# Side-chain preferences at a nanobody–epimerase interface

The starting design is a 115-residue nanobody set against the C-terminal region and neighbouring strands of a dTDP-4-dehydrorhamnose 3,5-epimerase family protein from the Terrabacteria group. All structures and binding effects described here are computed, not measured.

Target sequence: MRVHGAVARRLKVNRDASGILVEVLRADWPDVFDAEARPFAQTYYSITPAGLARDETVWHVHQLQEDRFAVANGDIVLALWDGRPESPTRGTLDLLPMGASMPDDHQHAVLIPRRVHHGFLVAGSRPATLMNFPTKLYNPRDEGRDAFAAVGACFHDGQPFTWTRVREMLAS

Starting design: QVQLQESGGGLVQAGGSLRLSCAASGSTISKYEMTWYRQAPGKQREWVATMLPSGKTNYASSVEGRFTLSRDNAKNTVYLQMNSLKPEDTAVYYCNLFRIFGDYWGQGTQVTVSS

Here is the predicted structure of the unmutated complex.
Amino acid sequence: MRVHGAVARRLKVNRDASGILVEVLRADWPDVFDAEARPFAQTYYSITPAGLARDETVWHVHQLQEDRFAVANGDIVLALWDGRPESPTRGTLDLLPMGASMPDDHQHAVLIPRRVHHGFLVAGSRPATLMNFPTKLYNPRDEGRDAFAAVGACFHDGQPFTWTRVREMLAS
Amino acid sequence: QVQLQESGGGLVQAGGSLRLSCAASGSTISKYEMTWYRQAPGKQREWVATMLPSGKTNYASSVEGRFTLSRDNAKNTVYLQMNSLKPEDTAVYYCNLFRIFGDYWGQGTQVTVSS
């Protein structure tokens, strides 16, 4: 990850005759967990249909919590935009392919820092099951949503961010 | 295995022209975004120009009007035509093939513009 403070921890995929087992968050992983600063607070999952984004024209952002994303089924492209005024990586777009159907080196737990805009596009033909391990309990006042146009996120060539261009990258 | 090979760099006087080539093997360039970057000594790598799979091109403001991207799909090669060269265009120029699962870089070709 190029976005300052973001972590893409590659997960170990344990395979046997019964399938796979993947640890997605451990208390002894200091890059994504700390008992005081980055504790376990909750976990949930979502299922997003193939071809859809969360969301098509709106970024998600939190002022207080950090997120830890993992994909249990299906595949996504995760997008991070660093619009933080004081960040050394302000104006950076990260695109990370991750998912259960991808090669094992695309199995990630991703730490998303506070005030980093984020979203994802479901890749491939299957729904994606996204797990999240936020560092705080649900707070509806910390569920920021900002229109793509208002944020001004862009690709490396200065063109406005769209999921349409990401879908074209996937079709390649 | 994808490989990119840049060529066409060299020494040229200010106001002159060069054409850089990026020949690819192991992948079909027309399926991917193809980008030129440059890096001058002691500076960060700088975006120069991008060609989308559709053939649409975008340029950095510092080179727009002077540089032109094109491609020859039969030769699996992209070209950067550099006209009206300035001393500040002096850099190592790198070709990039973007894939969502990991991009590829050439080794670079040196362009030196003397005043």
């Amino acid at each position: 990850m190029r976005v300052h403070g973001a972590v893409a921890r590659r997960l170990k995929v344990n395979r046997d005759a019964s399938g796979i087992l993947v640890e997605v968050l451990r208390a002894d992983w200091p890059d994504v967990f700390d008992a005081e600063a980055r504790p376990f607070a909750q976990t949930y999952y979502s299922i997003t249909p193939a071809g859809l984004a969360r969301d098509e024209t709106v970024w998600h952002v939190h002022q207080l919590q950090e997120d830890r994303f993992a994909v249990a089924n299906g595949d996504i492209v995760l997008a991070l935009w660093d619009g933080r005024p004081e960040s050394p990586t302000r104006g950076t777009l990260d695109l990370l392919p991750m998912g259960a159907s991808m090669p094992d080196d695309h199995q990630h737990a991703v730490l998303i820092p506070r005030r980093v805009h984020h979203g994802f596009l479901v890749a491939g033909s299957r729904p994606a099951t996204l797990m999240n391990f936020p560092t705080k309990l649900y707070n509806p006042r910390d569920e920021g949503r900002d229109a793509f146009a208002a944020v001004g996120a862009c690709f490396h060539d200065g063109q406005p961010f769209t999921w349409t261009r990401v879908r074209e990258m996937l079709a390649s | 295995q994808v490989q990119l090979q840049e060529s066409g760099g060299g020494l040229v006087q200010a106001g002159g022209s060069l054409r850089l080539s990026c020949a690819a093997s192991g992948s079909t360039i027309s399926k991917y975004e193809m980008t030129w970057y440059r890096q001058a000594p002691g500076k960060q790598r700088e975006w120069v120009a991008t060609m989308l799979p559709s053939g649409k091109t975008n340029y950095a403001s510092s080179v727009e009007g002077r540089f032109t991207l094109s491609r020859d799909n039969a030769k699996n090669t992209v070209y950067l035509q550099m006209n009206s060269l300035k001393p500040e265009d002096t850099a190592v120029y790198y070709c990039n093939l973007f894939r969502i699962f990991g991009d590829y870089w050439g080794q670079g070709t040196q362009v030196t513009v003397s005043s």

Numbering is sequential along each chain, with no antibody scheme applied. In the binder's CDR3, Phe98, Ile100 and Phe101 cover a largely hydrophobic patch that includes target Val77, Leu95, Pro97 and Met169. In CDR1, Glu33 forms a salt bridge with target Arg165, while binder Lys31 and Tyr32 meet the target's terminal Ser172. Framework Trp47 and CDR2 residues Thr50 and Asn58 face the target loop carrying His156, Asp157 and Gln159.

## 1. F101L

Binder Phe101, which rests on target Pro97, Met102 and His106, becomes leucine. The modelled interaction gets much weaker, and the candidate has no reliable placement. Leucine is still hydrophobic, so the site may need a broad aromatic ring.

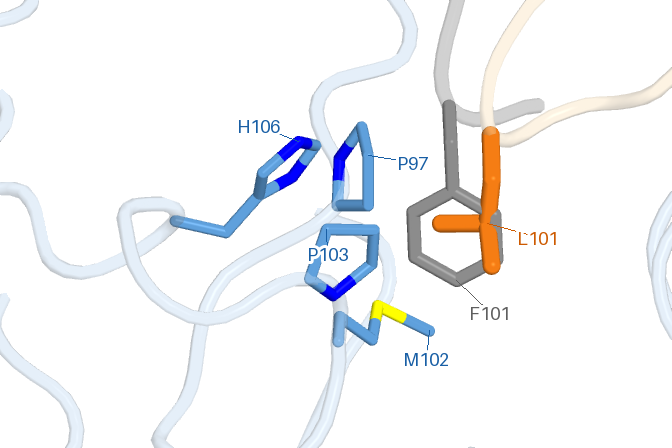
F101L near target Pro97, Met102 and His106, with the old side chain gray, the new one orange and target residues blue. Each close-up shows one of several predicted models, with close polar atoms joined by dashes; some don't hold up in repeat predictions, and the text doesn't count them.

## 2. N58A

Alanine replaces binder Asn58, which hydrogen-bonds to target Asp157 and lies against Gln159. The modelled interface deteriorates sharply. No dependable pose emerges, plausibly because a methyl group cannot supply the amide's hydrogen bond.

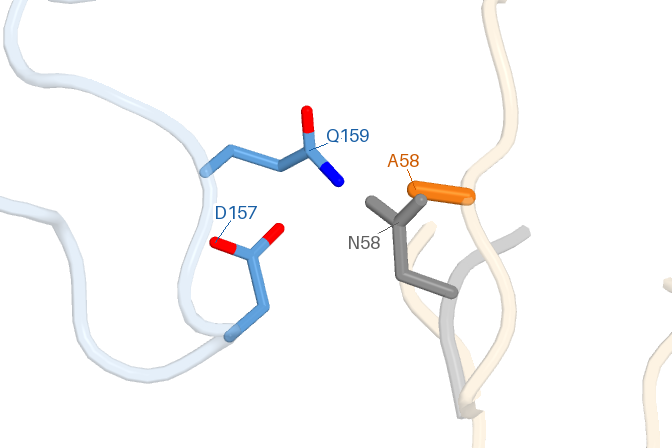
N58A beside target Asp157 and Gln159.

## 3. T28I + N58R + G102L

This candidate mutates binder Asn58, the partner of target Asp157 and Gln159, along with binder Thr28 and Gly102, which lack steady contacts. The result is a far weaker modelled interaction with an uncertain pose. Arginine could in principle pair with aspartate, but its effect cannot be separated from the other mutations.

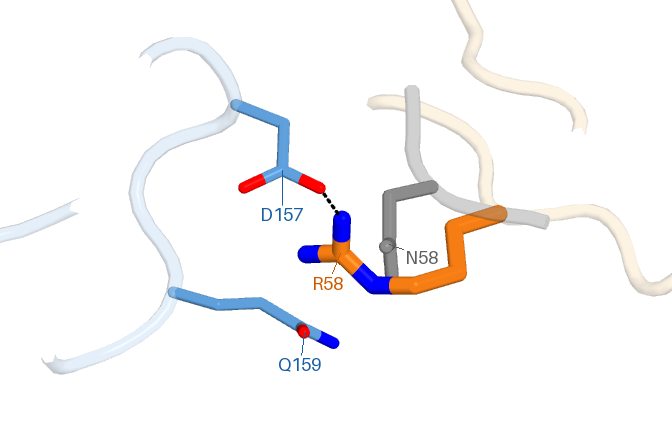
N58R beside target Asp157 and Gln159.

## 4. N58L

Leucine, similar in size to asparagine, takes the binder position facing target Asp157 and Gln159. The modelled interface deteriorates greatly, and the binder cannot be placed with confidence. Together with N58A, this suggests that the site needs the amide's polarity and that bulk alone is insufficient.

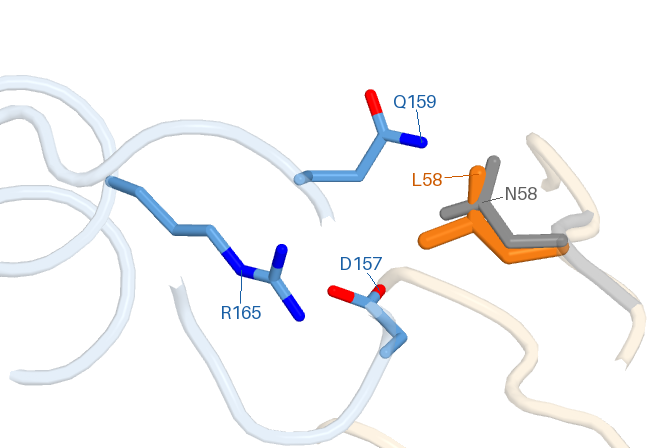
N58L laid onto the earlier design's pose, near target Asp157, Gln159 and Arg165.

## 5. P53R

In CDR2, Pro53 only grazes target Ser172. With arginine in its place, the modelled interaction gets stronger, and this candidate becomes the running best.

Binder Arg53 hydrogen-bonds to the backbone of target Glu168 and leans on Ala171, while binder Glu33 gains contact with target Met169. Carbonyls at a helix's C-terminal end often lack partners, so a long, positively charged donor probably suits this spot.

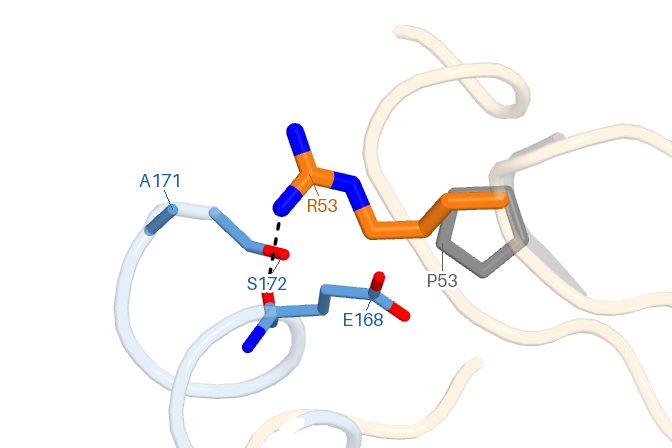
P53R with target Glu168, Ala171 and Ser172.

## 6. F101L

With Arg53 in place, leucine again replaces binder Phe101 against target Pro97, Met102 and His106. The modelled interaction is much weaker than in the running best. Leu101 still reaches target Pro97 and His106 but loses Met102, and it probably covers the patch less well than a flat ring.

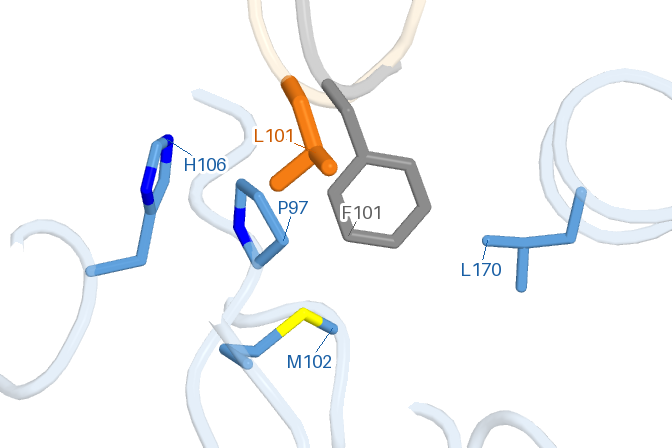
F101L among target Pro97, Met102, His106 and Leu170.

## 7. T28I + I29V + L52R

Binder Thr28 and Ile29 in CDR1 have no persistent target contacts, whereas Leu52 in CDR2 lies against target Arg165. When all three are mutated, the modelled interface improves, and the set is carried forward.

Binder Arg52 stays against target Arg165, despite their like charges, and adds packing and a salt bridge with Glu168, which binder Glu33 also approaches. New hydrogen bonds join binder Thr35 to target His156 and binder Arg53 to the backbone of target Ala171, while binder Lys31 and Tyr32 release target Ser172. Binder Ile28 and Val29 make no steady contact, so the salt bridge is a plausible cause, although no mutation is tested alone.

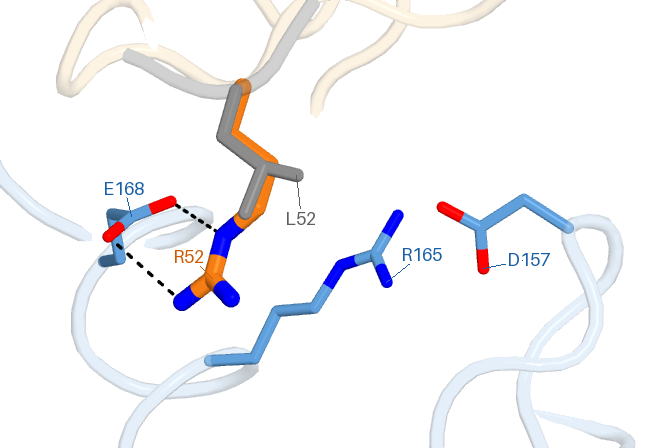
L52R with target Asp157, Arg165 and Glu168.

## 8. E33D + R52P + R99S

These mutations alter binder Glu33 and Arg52, which pair with target Arg165 and Glu168 respectively, and binder Arg99, which hydrogen-bonds to the backbone of target Ala171. The modelled interface deteriorates severely, leaving no trustworthy pose. A shorter acid, the lost arginines or proline's backbone constraint could each contribute.

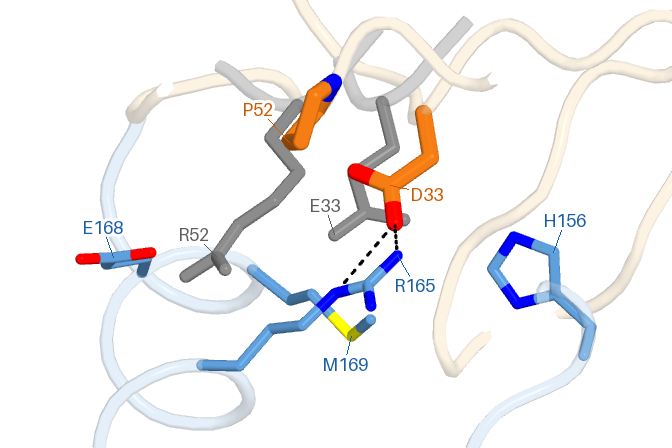
E33D and R52P near target Arg165, Glu168 and Met169.

## 9. I100W

Binder Ile100, nestled among target Val77, Leu95, Pro97, Met169 and Leu170, becomes tryptophan. The modelled interaction gets far weaker, and the binding arrangement is unresolved. The indole is probably too large for this recess between strands and helix.

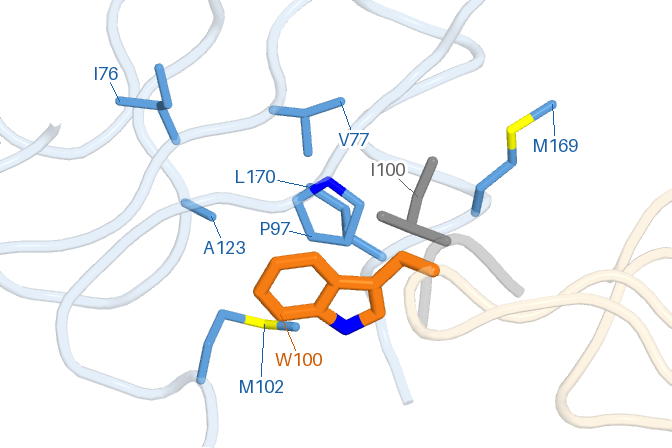
I100W among target Val77, Pro97, Met169 and Leu170.

## 10. F101W

Tryptophan replaces binder Phe101, which now contacts target Pro97, Met102 and Leu170. The modelled interface improves, and the mutation joins the running best.

Trp101 keeps target Pro97 and Leu170 but drops Met102, so the contacts alone do not explain the gain. Given the leucine results, a larger aromatic face may simply fit this surface better.

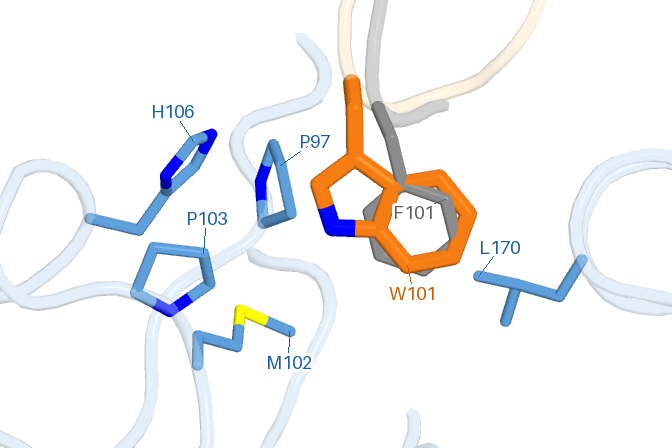
F101W near target Pro97, Met102, His106 and Leu170.

## 11. T50H + R52Q + R53L

Three CDR2 residues change: Thr50 hydrogen-bonds to target His156, Arg52 pairs with target Glu168, and Arg53 engages the target backbone at Glu168, Ala171 and Ser172. A much weaker modelled interaction follows, with no credible pose. Losing these polar contacts together is a likely cause, though each mutation's share is unknown.

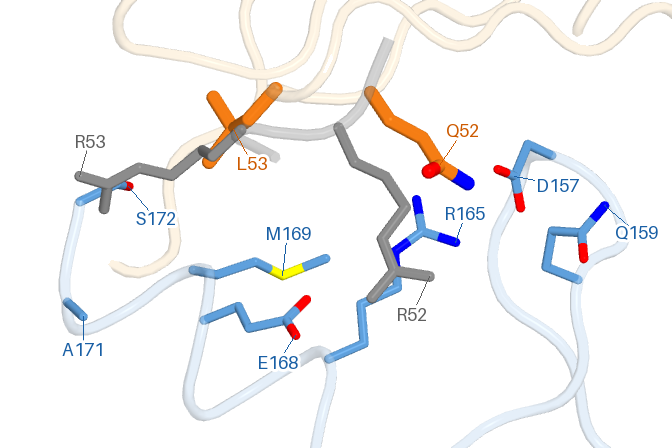
R52Q and R53L near target Arg165, Glu168, Ala171 and Ser172.

## 12. I100L

Binder Ile100 is exchanged for its isomer in the recess lined by target Val77, Leu95, Pro97, Met169 and Leu170. The modelled interaction gets weaker. Leu100 touches the same residues, but binder Trp101 loses target Leu170, and binder Arg53 loses its hydrogen bond to target Ser172. Moving the branch point may shift how the surrounding loops sit.

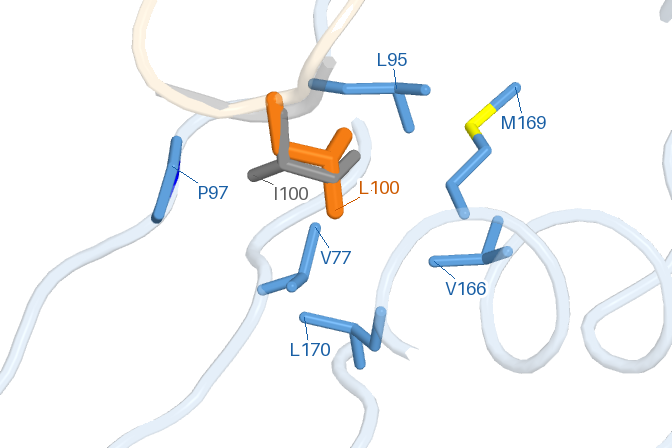
I100L among target Val77, Leu95, Pro97, Met169 and Leu170.

## 13. E33T

Threonine replaces binder Glu33, which pairs with target Arg165, touches Met169 and lies near the like-charged Glu168. The modelled interface deteriorates sharply, and the pose is no longer well defined. Losing the salt bridge appears to outweigh any relief of repulsion.

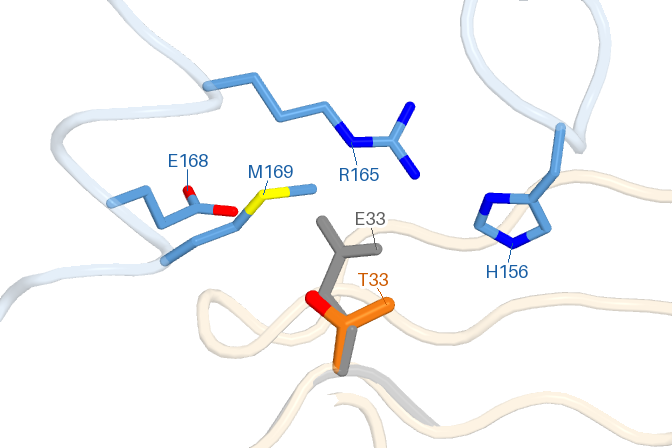
E33T laid onto the earlier design's pose, near target Arg165, Glu168 and Met169.

## 14. E33Q + R52Y + S54H

Binder Glu33 and Arg52, the partners of target Arg165 and Glu168, become neutral, and binder Ser54, which just brushes target Glu168, becomes histidine. The modelled interaction gets far weaker, with no reliable placement. This fits a need for complementary charges, although the added ring bulk could also matter.

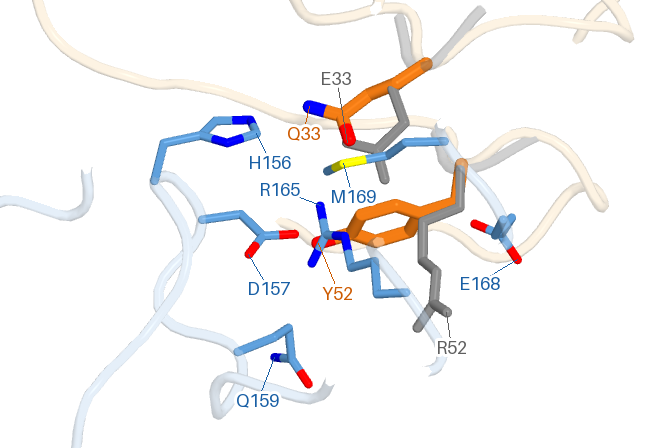
E33Q and R52Y laid onto the earlier design's pose, near target Arg165 and Glu168.

## 15. R53H + F98I + I100V

Smaller residues replace binder Arg53 at the target's helix end, Phe98 on target Met169, and Ile100 in the hydrophobic recess. The modelled interface deteriorates greatly, and the binder's position is uncertain. The new side chains may fall short of their partners, but none can be singled out.

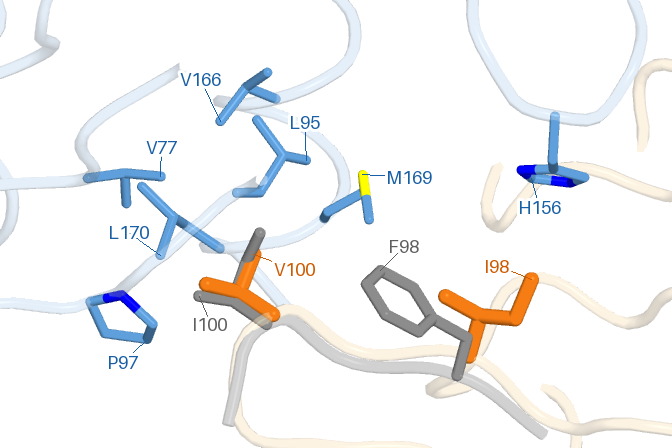
F98I and I100V near target Val77, Leu95, Met169 and Leu170.

## 16. R53L

Leucine alone is substituted for binder Arg53, which donates hydrogen bonds to the backbone of target Glu168, Ala171 and Ser172. The modelled interaction becomes much weaker. Leu53 only skims target Glu168, Met169 and Ser172, and packing is lost between binder Arg52 and target Glu168 and between binder Trp101 and target Leu170. Like the original proline, leucine has no side-chain donor, which supports an anchoring role for arginine.

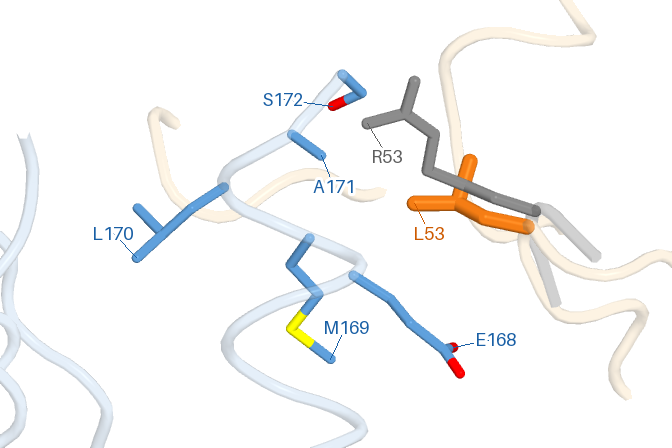
R53L near target Glu168, Met169, Ala171 and Ser172.

## 17. R52H

Binder Arg52, lying along target Arg165 and salt-bridged to Glu168, becomes histidine. The modelled interface deteriorates severely, with no convincing pose. Histidine is short and mostly neutral, so it probably cannot keep the salt bridge. Leucine supports a pose in earlier designs, which suggests that the polar ring also packs poorly.

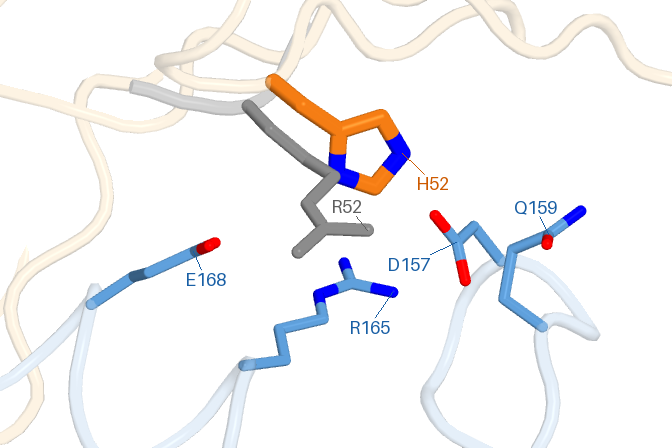
R52H near target Asp157, Arg165 and Glu168.

## 18. T35I

Isoleucine replaces binder Thr35, which hydrogen-bonds to target His156. The modelled interaction is essentially unchanged, and the running best keeps threonine. Binder Ile35 and Trp47 both now rest against that histidine, so nonpolar contact may offset the lost hydrogen bond.

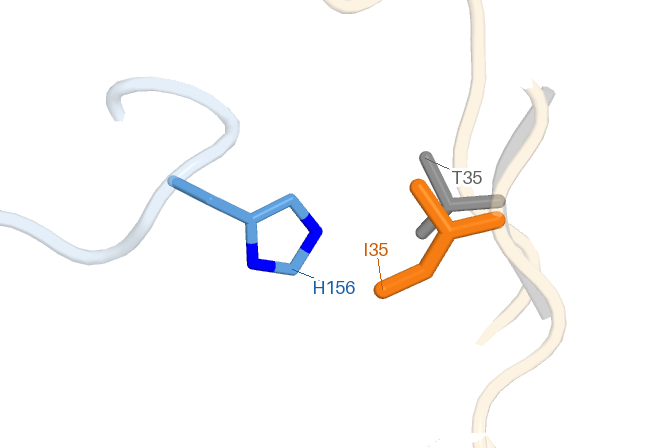
T35I beside target His156.

## Final design and target preferences

The best design overall is candidate 10, carrying T28I + I29V + L52R + P53R + F101W. Its modelled interaction is far stronger than that of the starting design, and its interface is predicted with confidence.

Final design: QVQLQESGGGLVQAGGSLRLSCAASGSIVSKYEMTWYRQAPGKQREWVATMRRSGKTNYASSVEGRFTLSRDNAKNTVYLQMNSLKPEDTAVYYCNLFRIWGDYWGQGTQVTVSS

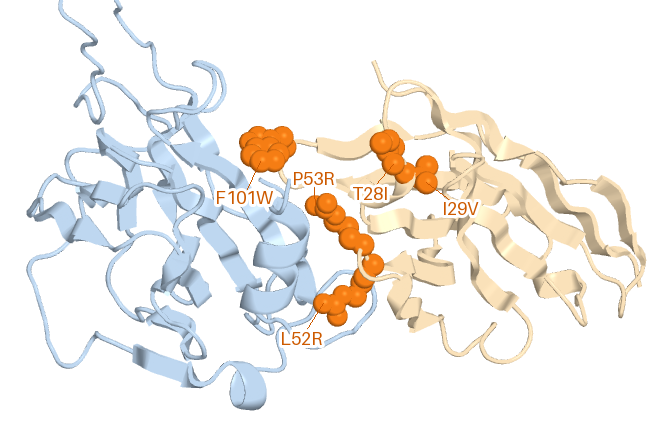
The final complex, with the target pale blue, the binder pale orange and side chains that differ from the start as orange spheres.

On the target's hydrophobic patch, the predictions favor closely fitted CDR3 side chains. Binder position 100 does best with isoleucine, ahead of leucine and far ahead of tryptophan. Position 101 prefers an aromatic ring, especially tryptophan. Binder Phe98 covers target Met169 but is never varied alone.

Along the target's terminal helix, they favor long, charged side chains: binder Glu33 for target Arg165, binder Arg52 for target Glu168, and binder Arg53 for the backbone at the helix end. At the target loop from His156 to Gln159, they favor the amide of binder Asn58, alongside contacts from binder Thr50 and Trp47, while binder position 35 accepts threonine or isoleucine.

The predictions argue against removing charge at binder positions 33, 52 or 53, making position 58 nonpolar, enlarging or reshaping position 100, and giving up the ring at position 101.